The target is a bacterial DUF433 domain-containing protein.

Target sequence: MVTTGSGSELIVRKPRVQGGEPVIRGTRVPVRSIVIATQEYDGDLARVAHAFTIDEAAVRAALAYYERHTADIDRSIWEHEQAALS

Starting nanobody sequence: QVQLQESGGGLVQAGGSLRLSCAASGHTSSLYAMGWFRQAPGKEREFVGAINLILGSTSYADSVKDRFTISRDNAKNTVYLEMNNLKPEDTAVYYCAASKTLVVKGMREGNVAYWGQGTQVTVSS

A model of the two together, with the target as the first chain:
Amino acid sequence: MVTTGSGSELIVRKPRVQGGEPVIRGTRVPVRSIVIATQEYDGDLARVAHAFTIDEAAVRAALAYYERHTADIDRSIWEHEQAALS
Amino acid sequence: QVQLQESGGGLVQAGGSLRLSCAASGHTSSLYAMGWFRQAPGKEREFVGAINLILGSTSYADSVKDRFTISRDNAKNTVYLEMNNLKPEDTAVYYCAASKTLVVKGMREGNVAYWGQGTQVTVSS
Repeated sequence: MVTTGSGSELIVRKPRVQGGEPVIRGTRVPVRSIVIATQEYDGDLARVAHAFTIDEAAVRAALAYYERHTADIDRSIWEHEQAALS
Repeated sequence: QVQLQESGGGLVQAGGSLRLSCAASGHTSSLYAMGWFRQAPGKEREFVGAINLILGSTSYADSVKDRFTISRDNAKNTVYLEMNNLKPEDTAVYYCAASKTLVVKGMREGNVAYWGQGTQVTVSS
């Protein structure tokens, strides 16, 4: 079995979780959902954390991941929005 | 709104240092990034650098990397641009910019929600 390289990473990809999208470790919560919610809750990270039943450290990890993988996450957001419209 | 007030501009000799400040006031809760653009006479306004107000991460234009540093105060209402080893080509009007985007890497004018009025920096040779 293969784990993440650092073993302590809060953001992981698993083949059968959310189609391989990056998620919060131990959950099915995708990084894209955290990005969307952060904007919807006007930057209130405590409210984001509460909404997904995760701690703020996980919210911050998702936002940091987004900074490093912006194009990938933006495409995921766009694709998810297109699927909802069709 | 949000009001942005720059200060700290002036005349400095090449090789010198200068520190700009930008204070944000008003409805600042939805700002996720603050930073600086500059415009030299006859040129288009260009990105200088920005700081993510949530994460504290920074991004800089290549032309100022390793010479300029962006930081913020504890209340996250004031952002600073510390400019070192200044060159004549750094002469420009420096504009504070604030954004509602969650990323600072690759920030463009189209991402900017609020602009300051600008402060002149002149570097003499």

All structures here are models, and every effect on binding is predicted from them rather than measured.

The first mutant, S29N/Y32F/S57R (numbered sequentially along the nanobody), ranks far worse than its parent, the starting design. In the parent's CDR1, Y32 rests against the target's Q39 and D42, and S29 grazes D42. In CDR2, S57 hydrogen bonds to the target's E67. The mutant cannot be placed reliably on the target, so there are no new contacts to show which substitution is responsible. The parent is kept.

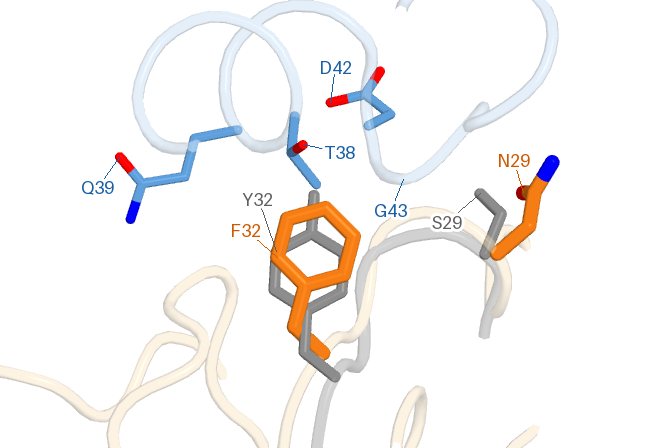
Y32F and S29N near target T38, Q39, D42 and G43, with old side chains in gray, new ones in orange and target residues in blue. Dashes in these pictures mark polar contacts in a single prediction; the description keeps to bonds found in a majority of the models.

Y32R/L102F/V104T is predicted to be strongly deleterious. The parent's L102, in CDR3, nestles among the target's helical residues V35, T38, Q39 and Y66, while V104 only brushes target E67. Phenylalanine may be too broad for the leucine's site, and arginine replaces the ring at 32 with a flexible, charged chain. With no dependable model of the mutant complex, both remain inferences.

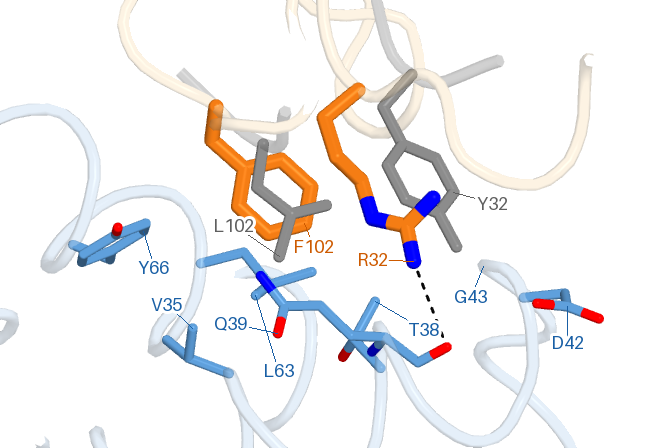
L102F and Y32R beside target V35, T38, Q39, D42 and Y66.

The mutant S29G/I54L/L55F ranks far below the parent. Before the change, I54 in CDR2 touches target L45 and makes a backbone hydrogen bond with R60, and its neighbor L55 lies along target R60, L63, A64 and E67. Both replacements are hydrophobic, yet no convincing binding mode emerges. Shape may therefore matter here, although glycine at 29 could also loosen CDR1.

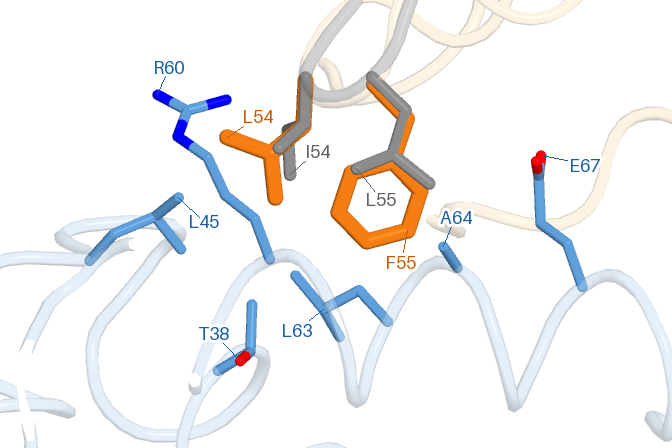
L55F and I54L overlaid on the parent's pose, with target L45, R60, L63, A64 and E67.

For Y32H/S57G/L102G, the prediction is strongly deleterious, and the nanobody's position becomes uncertain. Glycine at 102 removes the whole side chain that meets target V35 and Y66, and glycine at 57 removes the hydroxyl available to target E67. Histidine offers a smaller, more polar ring at 32. Lost packing and floppier loops are plausible causes.

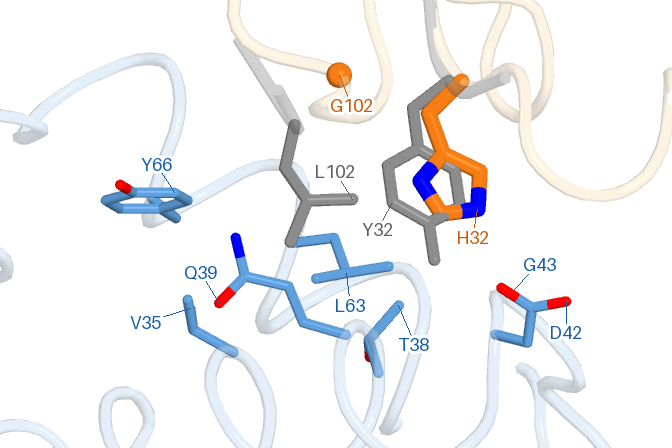
L102G and Y32H superimposed on the parent's pose, near target V35, Q39, D42 and Y66.

Y32R/N52Y/V103T ranks much worse. The parent's N52, in CDR2, hydrogen bonds to target E67, and V103, in CDR3, leans on target Y66, E67 and T70. Tyrosine is unlikely to reproduce the geometry of the short amide, while threonine keeps valine's shape but makes it partly polar. The ring at 32 is gone too, and no trustworthy complex is available to separate these effects.

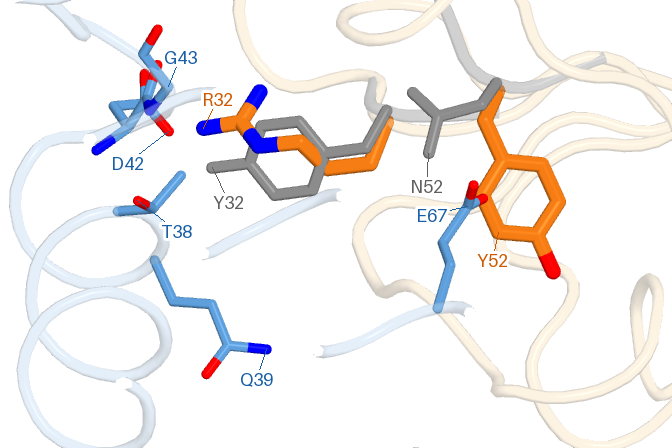
Y32R and N52Y placed on the parent's pose, with target Q39, D42 and E67.

Combining S30N/Y32S/L102N is predicted to be highly deleterious and leaves the binding mode unresolved. The nanobody's S30 has no persistent contact with the target, so suspicion falls on the other positions. Serine at 32 offers far less surface to target Q39 and D42. Asparagine at 102 is close to leucine in size, but burying its amide beside target V35 and Y66 would probably be costly.

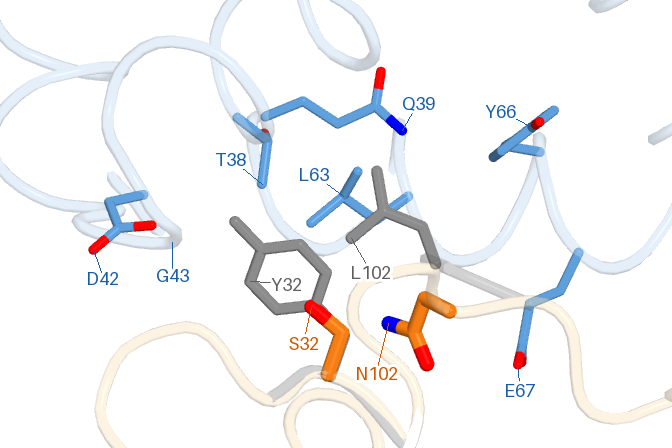
L102N and Y32S overlaid on the parent's pose, beside target T38, Q39, D42 and Y66.

S29R/S30G/S57R also ranks far worse, with no well-defined complex. Of the replaced residues, only S57 makes a substantial contact in the parent, its hydrogen bond to target E67. Arginine might seem a natural partner for that glutamate, or for target D42 near position 29, but a salt bridge needs suitable geometry as well as opposite charges. The long side chains may not fit, or the glycine may disturb CDR1.

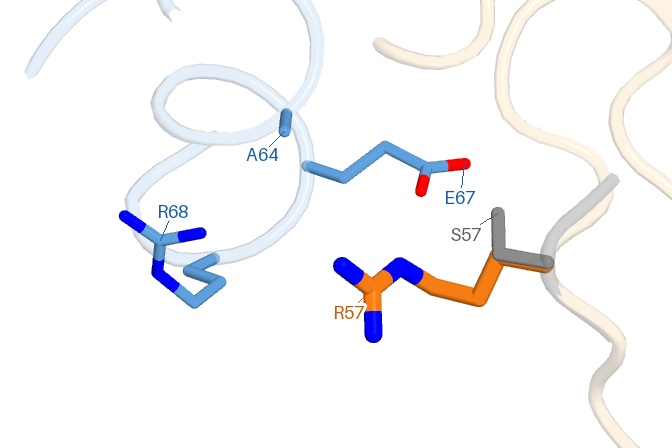
S57R superimposed on the parent's pose, near target A64, E67 and R68.

The substitutions Y32E/N52K/L55E are predicted to be severely deleterious. Glutamate at 32 would bring negative charge toward target D42. At 55 it would replace a hydrophobic contact with target L63 and A64 and sit close to E67. Lysine at 52 could in principle pair with E67, as the asparagine did through a hydrogen bond, but the mutant has no credible docked arrangement in which to check this.

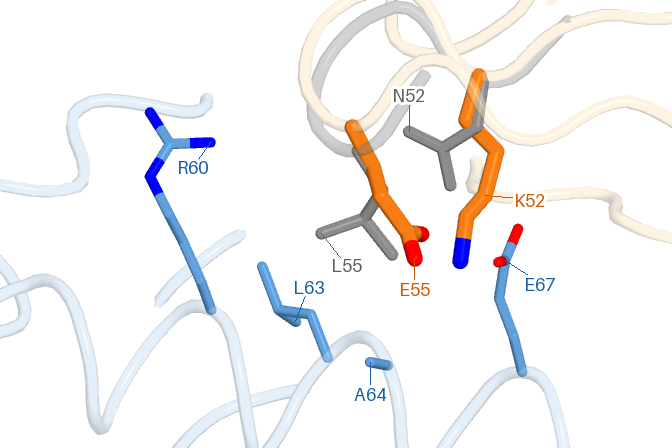
L55E and N52K placed on the parent's pose, with target R60, L63, A64 and E67.

With S29T/Y32F/S57G, the design ranks far worse and again lacks a reliable placement. The CDR1 changes near target D42 are chemically mild, adding a methyl group at 29 and removing a hydroxyl at 32. Glycine at 57 gives up the serine that bonds to target E67 and may alter the CDR2 turn. Like the first mutant, this one changes all of these positions together, so their effects remain entangled.

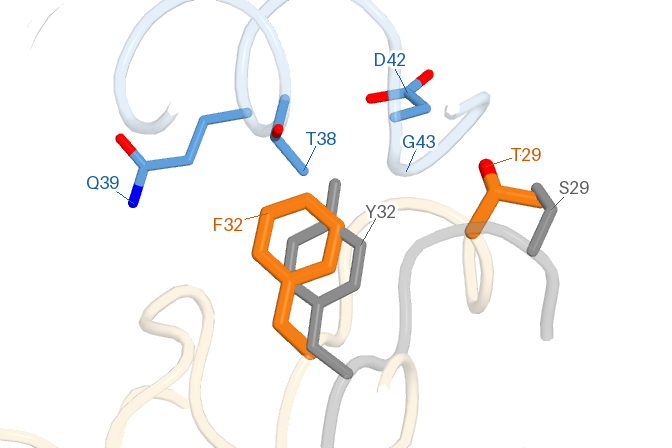
Y32F and S29T beside target T38, Q39, D42 and G43.

S57R/L102F/K105R is predicted to be strongly deleterious. K105, in CDR3, has no lasting target contact in the parent, and arginine preserves its charge. The likelier problems are extra bulk at 57, next to target E67, and a rigid ring at 102, between target V35 and Y66. The modelled complex is too uncertain to confirm either.

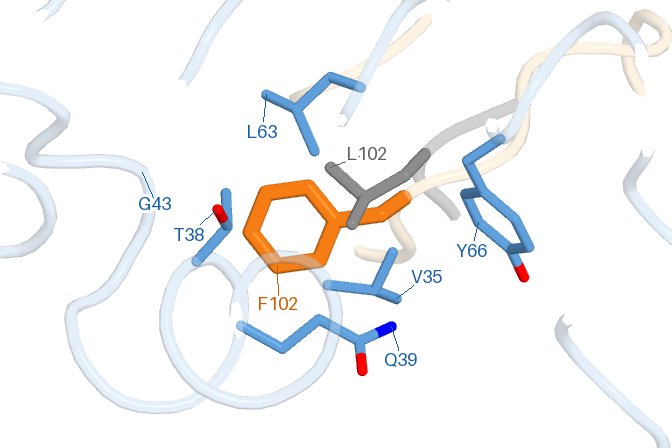
L102F overlaid on the parent's pose, among target V35, T38, Q39 and Y66.

The mutant S29Y/S57N/L102Y ranks much worse than the parent. Tyrosine adds considerable volume both at the light contact with target D42 and in the site around target V35, T38, Q39 and Y66. Asparagine at 57 can still donate a hydrogen bond to target E67, though with a different reach from serine. Crowding is a reasonable guess for why no clear binding mode is found.

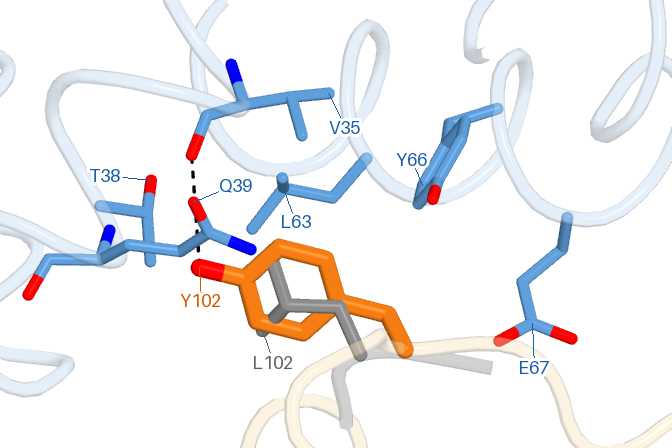
L102Y among target V35, T38, Q39, L63, Y66 and E67.

For N52E/I54P/V104L, the predicted effect is highly deleterious, and the starting design remains the parent. Glutamate at 52 replaces a hydrogen bond donor to target E67 with a like charge. Proline at 54 constrains the backbone and removes its NH at a position that bonds to target R60. These seem more disruptive than enlarging V104, which only skims E67, but the mutant gives no dependable contacts to compare.

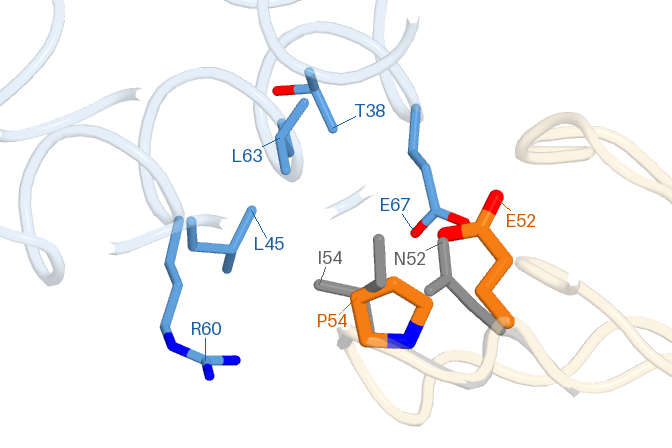
I54P and N52E superimposed on the parent's pose, with target L45, R60, L63 and E67.

Y32F/T101Q ranks far better and becomes the new parent. F32 retains the tyrosine's contacts with target Q39 and D42 and also reaches G43. In CDR3, Q101 lightly touches target Q39, where threonine had no regular contact, and elsewhere the nanobody's I54 gains packing against target L63. Losing the hydroxyl may let the ring settle closer to the target's D42–G43 loop, although neither substitution is tested alone. Y32F also appears in two rejected mutants, which suggests that their trouble lies at 29 or 57, or that phenylalanine needs Q101 alongside it.

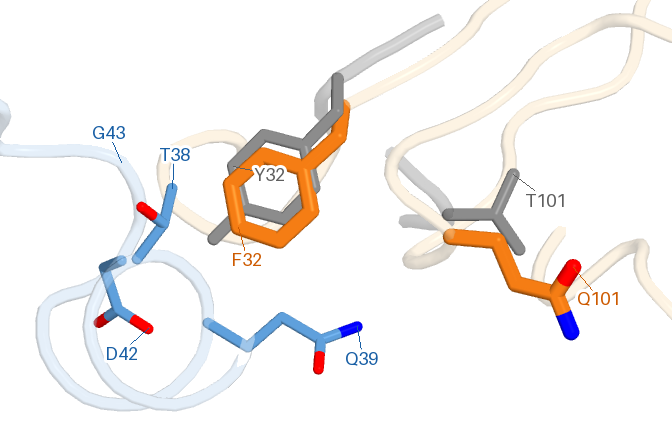
Y32F and T101Q near target T38, Q39, D42 and G43.

L31V/V104L/G106H is predicted to be beneficial, and all three substitutions are carried forward. Where glycine made no steady contact, H106 lies against target T70 and hydrogen bonds to D74. Histidine suits such a spot because its ring offers both a flat surface and polar nitrogens. L104 turns the valine's glancing touch on target E67 into packing and a backbone hydrogen bond, and the nanobody's K105 now meets T70. Position 31, in CDR1, still has no consistent contact.

Some interactions are traded away: L55 no longer packs against target E67, S57 loses its bond to it, and V103 leaves target T70. The gain plausibly comes from CDR3 engaging more of this helix. It also shows that V104L, earlier rejected with N52E/I54P, is acceptable in another setting.

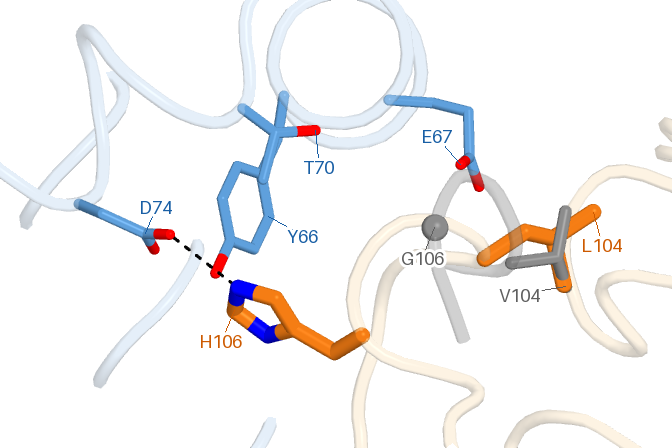
G106H and V104L with target Y66, E67, T70 and D74, the earlier nanobody overlaid on the mutant's pose.

S29N/A33T/V112I ranks better and takes over as the parent. Asparagine is longer than serine, and N29 now packs against target D42, which S29 only grazed. Neither position 33 in CDR1 nor 112 in CDR3 contacts the target steadily, before or after. The fuller contact at 29 is the visible explanation, but indirect effects on loop shape cannot be excluded. S29N was also in the first mutant, a reminder that a poor combination can contain usable substitutions.

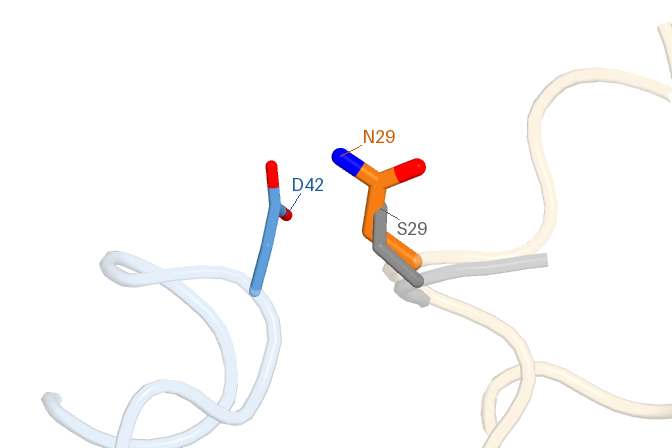
S29N beside target D42.

I54V/K100Y/L102Y is predicted to be strongly deleterious and is not kept. In the parent, I54 touches target L63 and bonds through the backbone to R60, while K100, in CDR3, has a backbone hydrogen bond with target Q39. Valine trims the side chain at 54, and tyrosine at 100 could shift the loop. Tyrosine at 102 again puts a large ring where leucine fits against target V35 and Y66. No reliable complex results, so the blame cannot be divided.

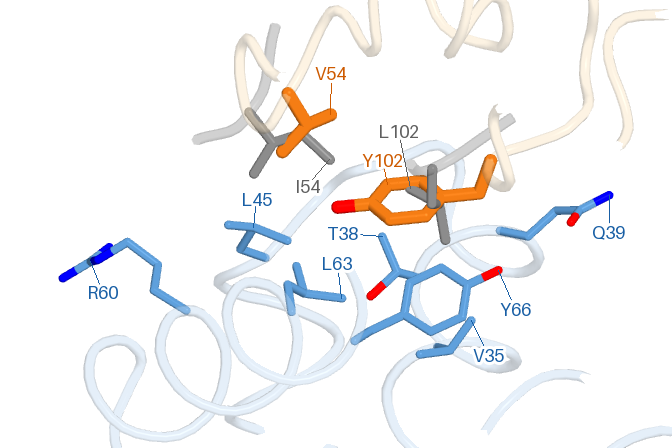
L102Y and I54V with target V35, Q39, L45, R60, L63 and Y66.

The mutant F32N/L102I/L104R ranks far worse, and the parent stands. Asparagine removes the ring that covers target Q39, D42 and G43. Isoleucine keeps leucine's volume at 102 but branches closer to the backbone, which may spoil the fit against target V35 and Y66. Arginine at 104 offers a complementary charge to target E67 at the price of the leucine's packing. With the mutant's placement uncertain, any of these could contribute.

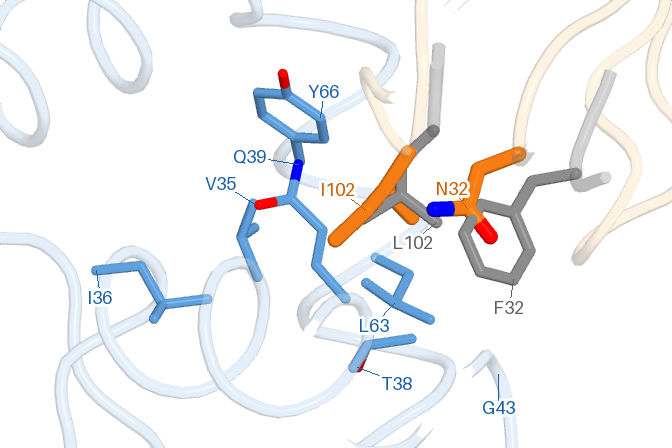
L102I and F32N near target V35, T38, Q39, G43 and Y66.

The best design overall carries S29N/L31V/Y32F/A33T/T101Q/V104L/G106H/V112I. It ranks far better than the starting nanobody, and its interface is predicted with confidence.

Final nanobody sequence: QVQLQESGGGLVQAGGSLRLSCAASGHTNSVFTMGWFRQAPGKEREFVGAINLILGSTSYADSVKDRFTISRDNAKNTVYLEMNNLKPEDTAVYYCAASKQLVLKHMREGNIAYWGQGTQVTVSS

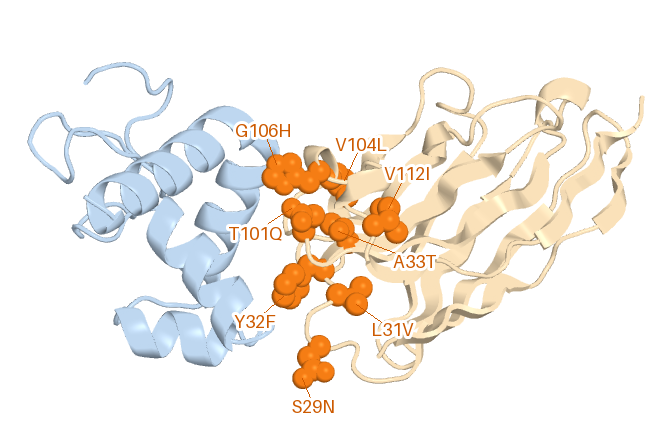
The whole final complex, with the target in pale blue, the nanobody in pale orange and side chains that differ from the start as orange spheres.

Against this target, the predictions favor medium-sized aliphatic side chains on the helices, supported by well-placed hydrogen bonds. In CDR3, that means leucine at 102 against target V35, T38, Q39 and Y66, valine at 103 against Y66 and E67, and leucine at 104 against E67. Lysine at 105 and histidine at 106 extend the interface to target T70, with the histidine also bonding to D74, while the backbone at 100 bonds to target Q39.

In CDR1, the favored arrangement is phenylalanine at 32 over target Q39, D42 and G43, introduced together with glutamine at 101, and asparagine at 29 beside D42. CDR2 ranks best unchanged, with N52 bonding to target E67, I54 engaging R60 and L63, and L55 covering L63 and A64. Serine is also the safer choice at 57. Every mutant that replaces it ranks far worse, although its hydrogen bond disappears in an improved design and so may not be the reason.

The predictions argue against replacing L102, putting polar or charged residues in place of the phenyl ring at 32, and introducing charge, bulk or proline into CDR2. No mutant that adds positive charge near the target's acidic residues ranks better. Because every substitution was made alongside others, these preferences are best supported as combinations and remain tentative for any single position.